Mutating a nanobody against a Tistrella antitoxin

The target is the antitoxin Xre/MbcA/ParS-like toxin-binding domain-containing protein from Tistrella.

Target sequence: MEPTAHVRIRHSGRILARAAEVFGSREGAERWLQTPSPALDRHRPIDLLRTRRGRTLVETLLARLDYGVYV

Starting nanobody, numbered sequentially along the chain: QVQLQESGGGLVQPGGSLRLSCAASGFPIDVYLVGWFRQAPGKEREFVAASPRPRGRTNYADSVKGRFTISTDNAKNTVYLQMNSLNSGDTAVYYCAAGDLLSFRVSLPKAYEYWGQGTQVTVSS

In silico complex, binder last:
């Protein structure tokens, strides 16, 4: 079942808001969302937001960025 | 094409300071992991600092904590390494490197895909 346009907009808006908090600006968040990532097999994070599984993966990446990385 | 260029190295007396710059082109610096490494003659390349974004989760080698500070100027697409209280153990070629922002082993050179050519720092009286 495809989500309605309203549901997709809400999910993407939440992820954009989360990314903006993580990167400190909307502009930084948009740059990250549009930049191919090796962690996503060089897909852009924005291209994953159409599915629940993709949104979960992007949210997981944002949480990892928020908590830092191992040394 | 991704490129990194270090600058700011030189000769400095013990106790002195230097600021290194790493200017990036071909990608936005604030969506990549950027790190500094150094290599003294006859030694393996060692980790110095990484700027994992965001929220100030910065990683430093124990030998430089409290003396070195990594920072970023997004408008200039440049990462800096401010080095204070320098001593002879800091003499090395310093490299900046860029890799996946999500790398968890930021202290390992293989976490970094792109490398600058290096800038020499020499601490001697």
């Amino acid at each position: 079942m495809e989500p309605t346009a309203h549901v997709r907009i809400r999910h993407s808006g939440r992820i954009l808001a989360r990314a903006a908090e993580v990167f400190g600006s909307r502009e930084g968040a948009e740059r990250w969302l549009q930049t191919p990532s090796p962690a996503l097999d060089r897909h852009r994070p924005i291209d994953l937001l159409r599915t629940r599984r993709g949104r979960t993966l992007v949210e997981t990446l944002l949480a990892r960025l928020d908590y830092g990385v191992y040394v | 094409q991704v490129q990194l260029q270090e600058s700011g190295g030189g000769l400095v007396q013990p106790g002195g300071s230097l600021r290194l710059s790493c200017a990036a082109s071909g990608f936005p610096i604030d969506v990549y992991l950027v790190g500094w490494f150094r290599q003294a003659p006859g030694k393996e390349r060692e980790f110095v600092a990484a700027s994992p974004r965001p929220r100030g989760r910065t990683n430093y080698a124990d030998s430089v904590k409290g003396r070195f500070t990594i920072s970023t100027d997004n408008a200039k697409n440049t990462v800096y390494l401010q080095m204070n209280s320098l001593n002879s153990g800091d003499t090395a070629v310093y490299y900046c490197a860029a890799g996946d922002l999500l790398s968890f082993r930021v202290s390992l050179p293989k976490a970094y895909e792109y490398w600058g050519q290096g800038t020499q720092v020499t601490v001697s009286s």

Every structure here is a computer model, and every binding outcome is a prediction drawn from those models rather than a measurement.

Problem: How does P28A/Y32S/N59R/L108S compare with the starting nanobody?

Solution: It ranks better and becomes the parent. In CDR2, R59 lies against target Y70, where asparagine made no lasting contact. CDR3 also gains ground, with F104, R105 and V106 meeting target G68, V71 and Y70, respectively. The smaller A28 and S32 loosen CDR1's contact with target R31 and T35, and position 108 stays off the interface. A fuller hold on the target's C-terminal tail may explain the gain, though no single mutation can be credited.

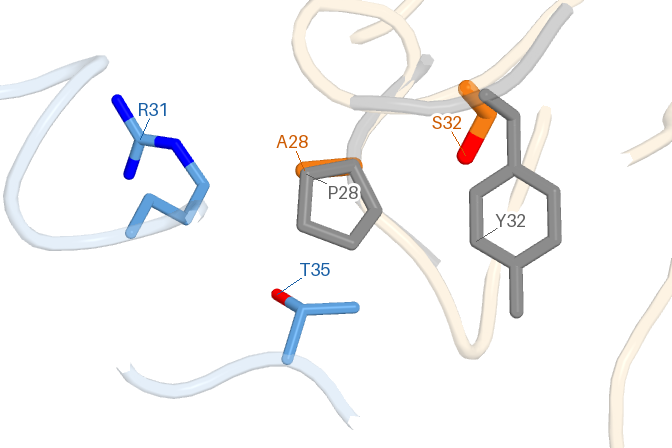
P28A and Y32S near target R31 and T35, with old side chains gray, new ones orange and target residues blue. Only one of the repeated predictions is pictured each time, with dashes for its possible hydrogen bonds; a bond that most other predictions lack is treated as absent in the text.

Problem: What does R59N/R105F/S107T do to this parent?

Solution: The mutant ranks worse, and the model cannot place it reliably. In the parent, R59 rests on target Y70, R105 rests on target V71, and S107 forms a backbone hydrogen bond with V71. All three mutations touch the tail, but which one matters is unresolved.

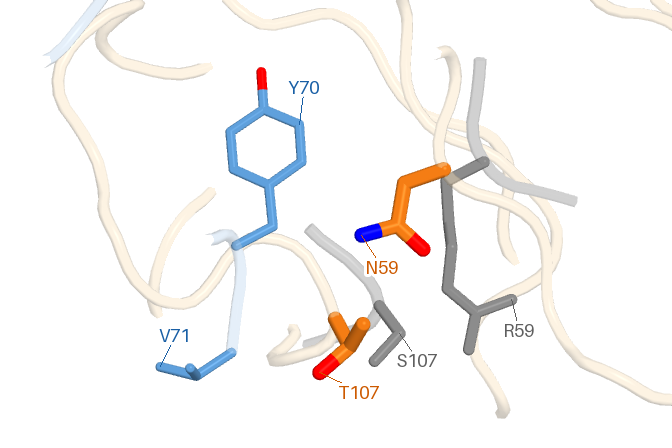
R59N and S107T beside target Y70 and V71.

Problem: How does D30E/S51F/D100Y/R105Q, spanning all three CDRs, fare?

Solution: Far worse, with no dependable binding geometry. The parent's D30 forms a salt bridge with target R31, which glutamate could in principle keep. Its S51 hydrogen-bonds to target Y70, D100 sits against target P38, and R105 meets V71. Aromatic rings in place of the small S51 and D100 may crowd the interface.

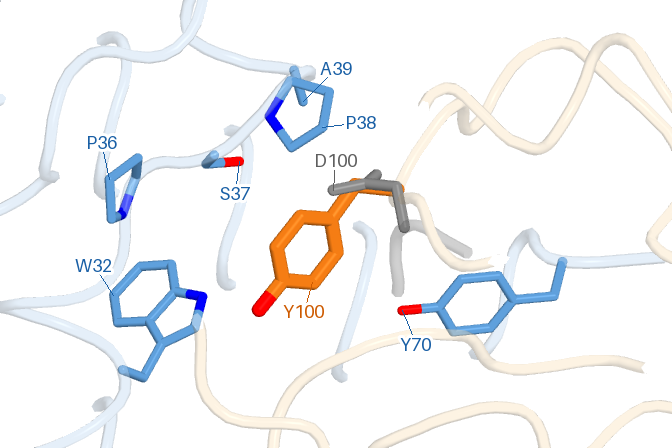
D100Y with target W32, P36, S37, P38, A39 and Y70.

Problem: What happens when CDR2 gives up two arginines in R53Q/R55I?

Solution: It ranks worse. R53 hydrogen-bonds to the backbone of target L65 and G68 and lies on Y70, whereas Q53 only grazes target F23. R55 forms a salt bridge with target D66 and a hydrogen bond to the E21 backbone, whereas I55 offers only nonpolar contact with L65. Removing the like charge near target R18 apparently does not make up for these losses.

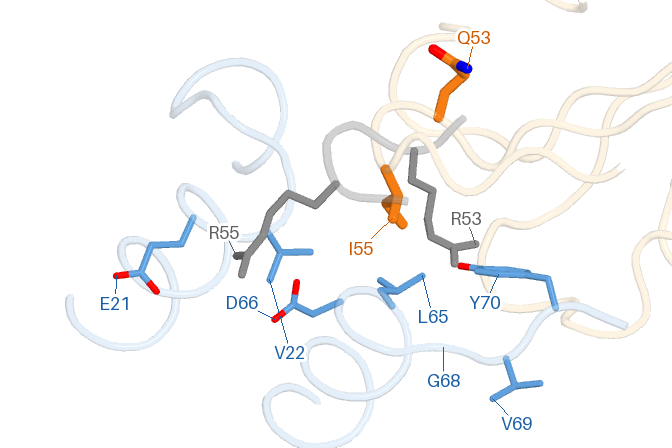
R55I and R53Q near target E21, V22, L65, D66 and Y70.

Problem: Where does L33F/D100N/V106I stand?

Solution: It ranks far worse, and its placement is uncertain. The parent's L33 and V106 both touch target Y70, so larger side chains could crowd that ring. D100N keeps the shape beside target P38 but removes the charge. The changes look mild, and the contacts do not single out a cause.

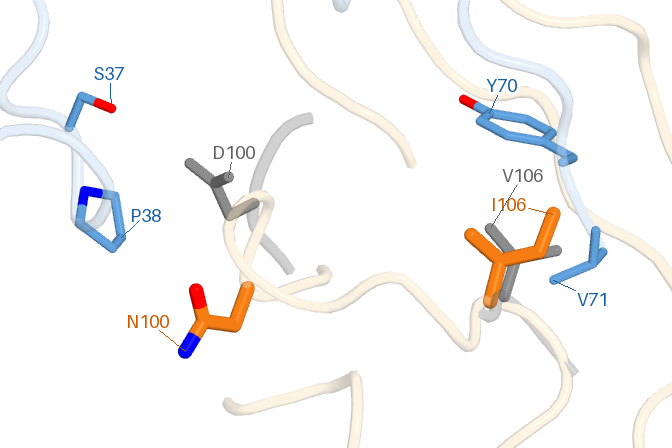
V106I and D100N laid onto the parent's pose, with target S37, P38, Y70 and V71.

Problem: How do two more hydrophobic residues, D30L/L102W, perform?

Solution: The pair ranks worse. L30 touches target G28 but cannot keep the salt bridge with R31. In CDR3, L102 nestles against target L61, R64 and L65. Tryptophan keeps L61 and L65, reaches A39 and hydrogen-bonds to S37, but leaves R64. The new contacts seem not to repay the lost ones.

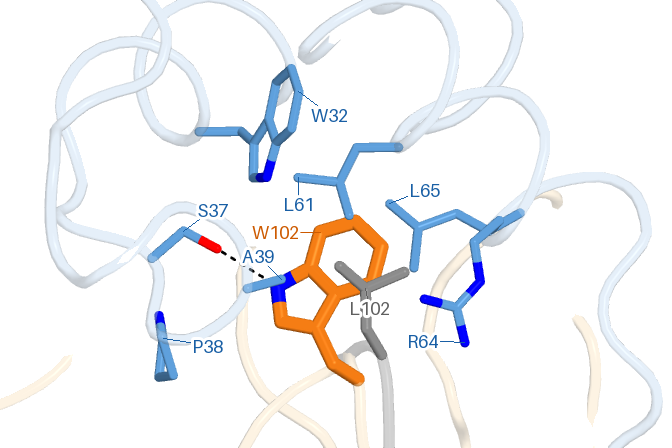
L102W among target S37, A39, L61, R64 and L65.

Problem: What about L102K/F104L in CDR3?

Solution: This mutant ranks far worse and yields no trustworthy complex. Lysine brings a positive charge to a site bordered by target leucines and the positive R64, probably a poor match. Leucine at 104 removes the flat ring that lies across target R64, G68 and Y70.

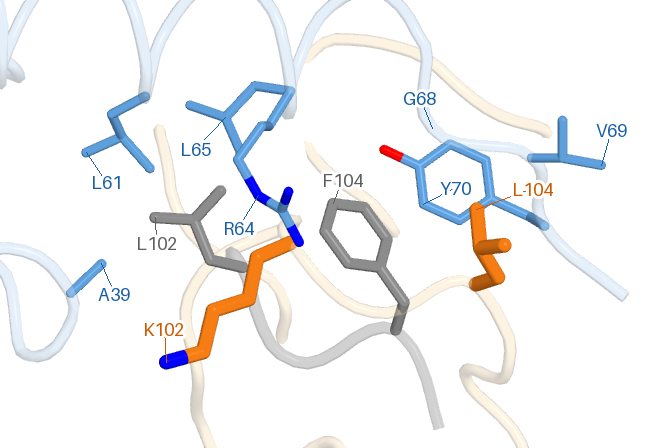
F104L and L102K near target L61, R64, L65, G68 and Y70.

Problem: How does A28E/S51I/R53Y/D100V compare with the parent?

Solution: It ranks far worse, with no settled position on the target. A28 only brushes target R31, and any attraction that glutamate adds cannot be judged. The other mutations replace polar side chains at S51 and R53, both hydrogen-bonded to the target's tail, and at D100 beside target P38. Their bulkier or greasier replacements may fit poorly.

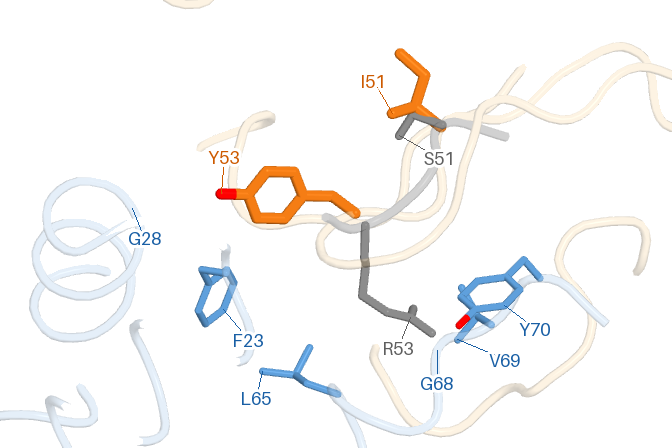
R53Y and S51I near target F23, L65, G68, V69 and Y70.

Problem: What follows from R53M/F104N/V106Y?

Solution: The ranking is worse. The parent's F104 and V106 flank target Y70 and form backbone hydrogen bonds with V71, but neither N104 nor Y106 keeps a lasting contact. M53 merely skims target V69, and R105 also leaves V71. Even backbone pairing is lost, suggesting that side chains help hold the loop against the tail.

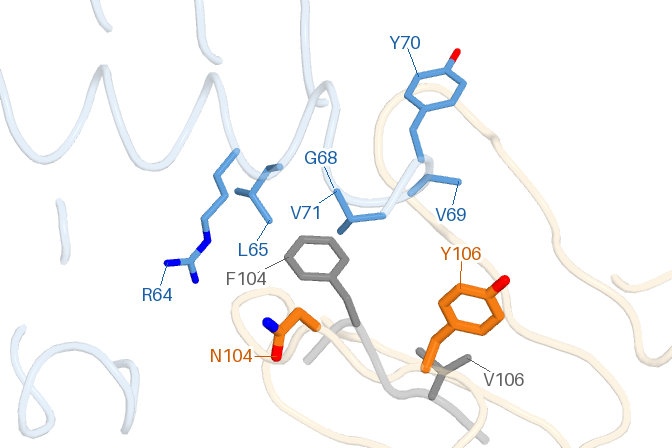
F104N and V106Y near target R64, G68, Y70 and V71.

Problem: How do two tyrosines, P54Y/R105Y, fare?

Solution: They rank far worse, and the model finds no convincing fit. The parent's P54 sits against target F23, and R105 against V71. Replacing a compact, rigid proline with a large ring could disturb both the shape and the fit of CDR2, although R105Y may contribute.

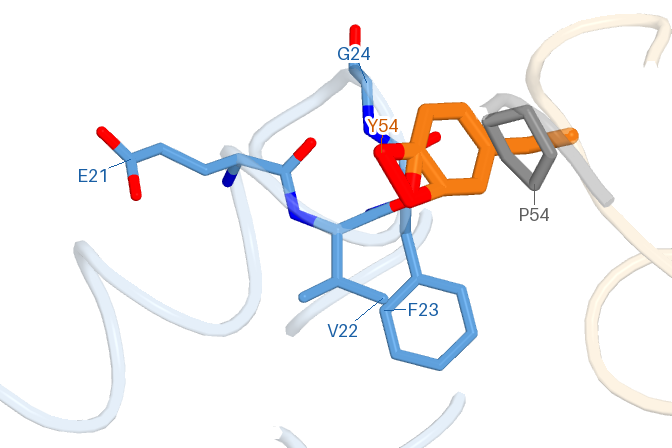
P54Y beside target E21, V22, F23 and G24.

Problem: What is the effect of R55W/D100E?

Solution: The mutant ranks far worse and cannot be positioned with confidence. Tryptophan cannot reproduce R55's salt bridge with target D66. Glutamate keeps the charge at 100 but lengthens the side chain beside target P38. Either could be responsible.

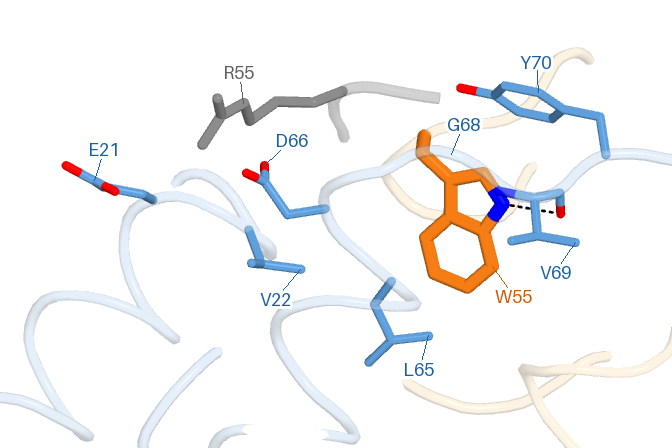
R55W near target E21, V22, L65 and D66.

Problem: Where does R53Q/G56D/A111N land?

Solution: It ranks far better and becomes the parent. None of the new residues holds a lasting contact. Q53 gives up the arginine's bonds to target L65 and G68, but the binder's R57 now hydrogen-bonds to the L65 backbone, and R59 to the Y70 backbone. R105 loosens from target V71. The benefit therefore seems indirect, perhaps a rearrangement of CDR2. R53Q also appears in the worse-ranked R53Q/R55I, which suggests that its partners matter: here R55 remains.

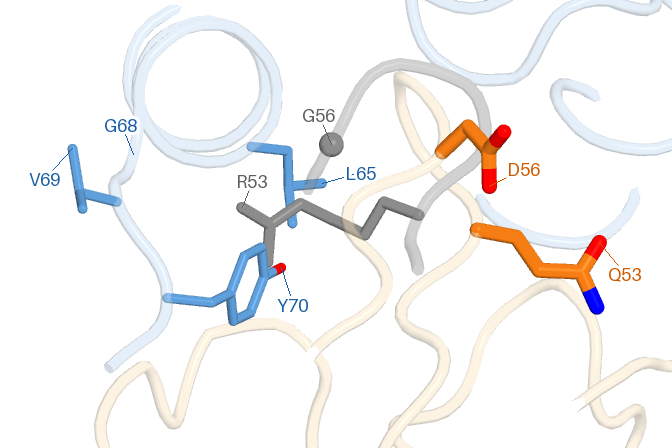
R53Q and G56D near target L65, G68, V69 and Y70.

Problem: On this new parent, how does R55T/V106I/S107K do?

Solution: It ranks far worse. I106 and K107 preserve the backbone bonds to target V71, and I106 still meets Y70. The short T55, however, loses the D66 salt bridge and the E21 hydrogen bond, and only grazes target L65 and Y70. A28 also slips from target R31. The loss at 55 is the likeliest cause.

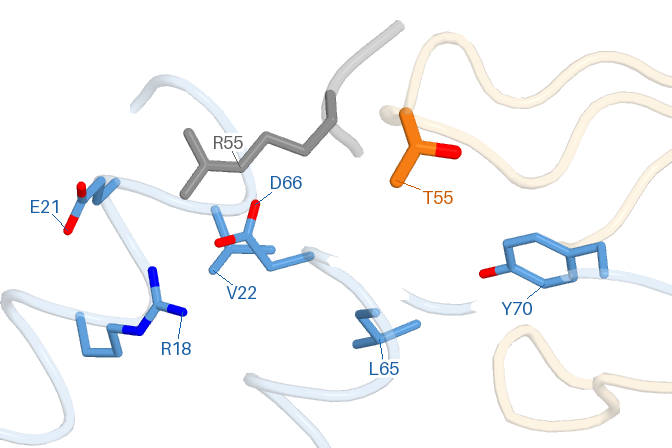
R55T near target R18, E21, L65, D66 and Y70.

Problem: What does P52G/R55Y/R59Y/L102G do?

Solution: It ranks far worse, leaving the complex poorly defined. The glycines remove P52's contact with target Y70 and L102's with L61, R64 and L65, and probably make both loops more flexible. The tyrosines replace the arginines that bond to target D66 and Y70.

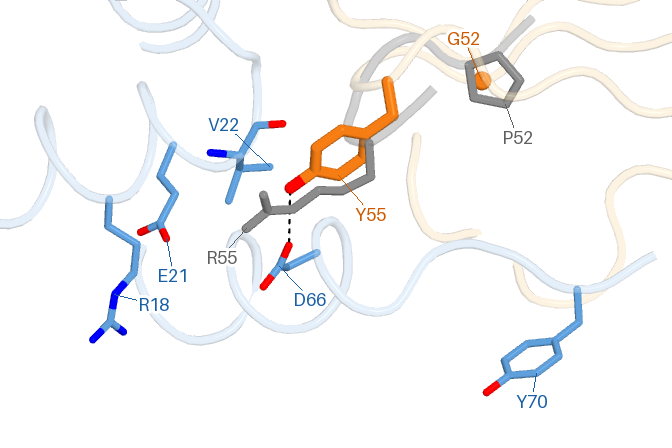
R55Y and P52G near target R18, E21, V22, D66 and Y70.

Problem: And R55Y/L102G/R105S, which leaves P52 and R59 in place?

Solution: This too ranks far worse, without a reliable placement. R105 makes only glancing contact with target V71 in this parent, so suspicion falls on the shared R55Y and L102G, which remove a salt bridge and a hydrophobic anchor.

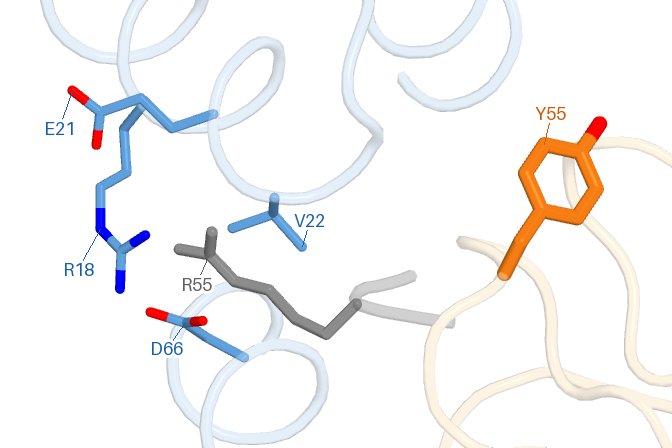
R55Y laid onto the parent's pose, with target R18, E21, V22 and D66.

Problem: How does R55Q/D100E/L101F/S107D rank?

Solution: Far worse, and its binding geometry is unresolved. Glutamine can hydrogen-bond but has no charge to pair with target D66. Phenylalanine may overfill L101's place against target F23 and L65. D100 beside target P38 and S107 beside V71 change too, so the cause cannot be isolated.

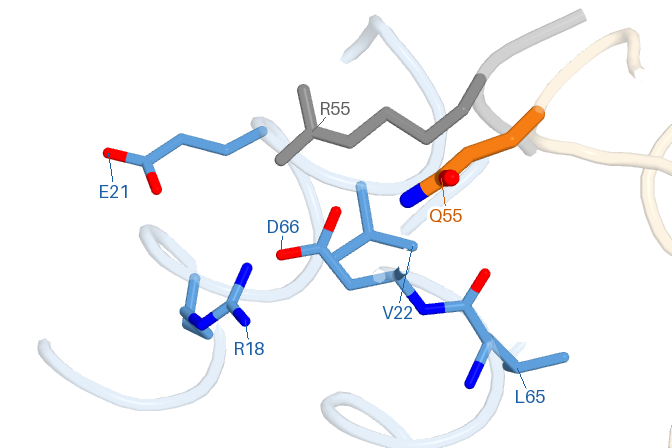
R55Q laid onto the parent's pose, with target R18, E21, V22, L65 and D66.

Problem: What comes of P52V/R59N in CDR2?

Solution: The mutant ranks better and becomes the parent. V52 touches target Y70 as proline does. N59 keeps the hydrogen bond to the Y70 backbone, though it no longer lies against that residue. P54 gains target L65, while V31 loses target F23. These small shifts do not clearly explain the gain. They do show that asparagine can serve at 59, despite the earlier result for R59N/R105F/S107T.

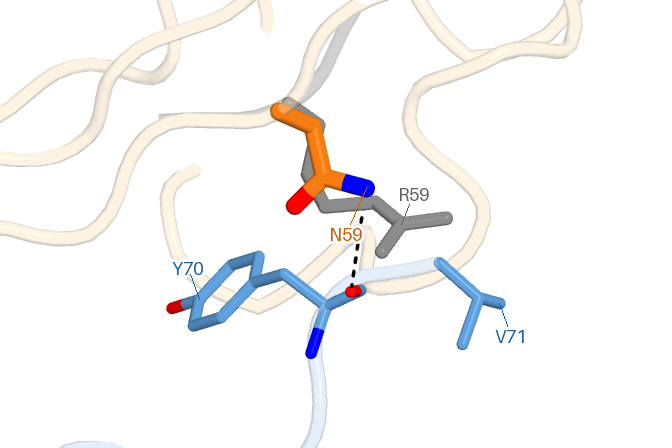
R59N beside target Y70 and V71.

Problem: How does V34M/S107T compare?

Solution: It ranks about the same, so the parent stays. Position 34 has no lasting target contact with either side chain. T107 only brushes target V71 where serine makes a backbone hydrogen bond, and P54 leaves target L65. Neither contact appears essential here.

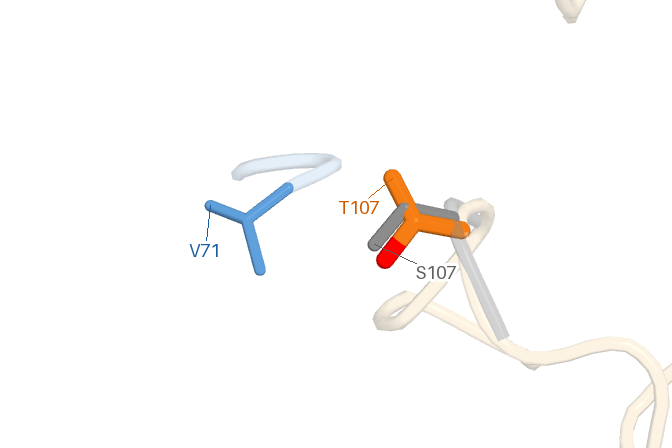
S107T beside target V71.

The best design carries P28A/Y32S/P52V/R53Q/G56D/L108S/A111N, with position 59 back at its original asparagine. It ranks far better than the start, and its interface is modelled with confidence.

Final sequence: QVQLQESGGGLVQPGGSLRLSCAASGFAIDVSLVGWFRQAPGKEREFVAASVQPRDRTNYADSVKGRFTISTDNAKNTVYLQMNSLNSGDTAVYYCAAGDLLSFRVSSPKNYEYWGQGTQVTVSS

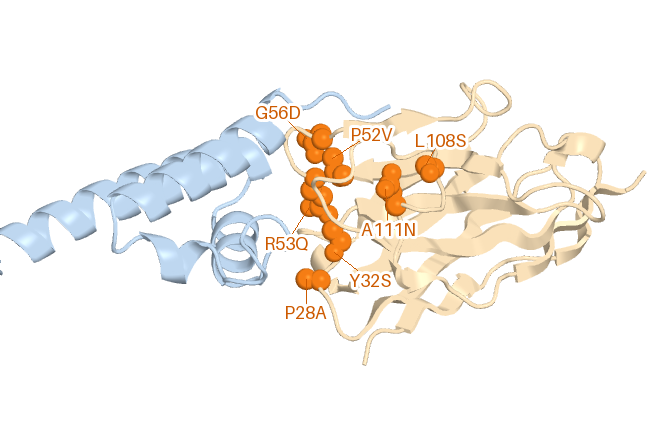
The final complex, with the target pale blue, the binder pale orange and side chains that differ from the start as orange spheres.

What does this target want? The predictions favor a binder that surrounds its C-terminal tail. The binder's V52, F104 and V106 supply nonpolar surfaces for target Y70, and F104, V106 and S107 pair backbone to backbone with V71. Hydrogen-bond donors suit the exposed target backbone, with R57 reaching L65, D66 and G68, and N59 reaching Y70.

Nearby, the models favor medium-sized hydrophobic side chains: L101 against target F23 and L65, L102 against L61, R64 and L65, and a compact P54 beside F23. They also favor complementary charges, with R55 bridging target E21 and D66, and D30 pairing with target R31 while V31 touches R31 and W32. Aspartate is the safest choice at 100, beside target P38.

The predictions argue against removing the charge at 55, placing a charged, tiny or very large residue at 102, losing the ring at 104, or adding bulk at 51. Every mutant that replaces R55, D100, L102, F104 or R105 ranks worse, although each carries other mutations, so these preferences remain inferences. The gains come with those residues intact and the positions around them adjusted.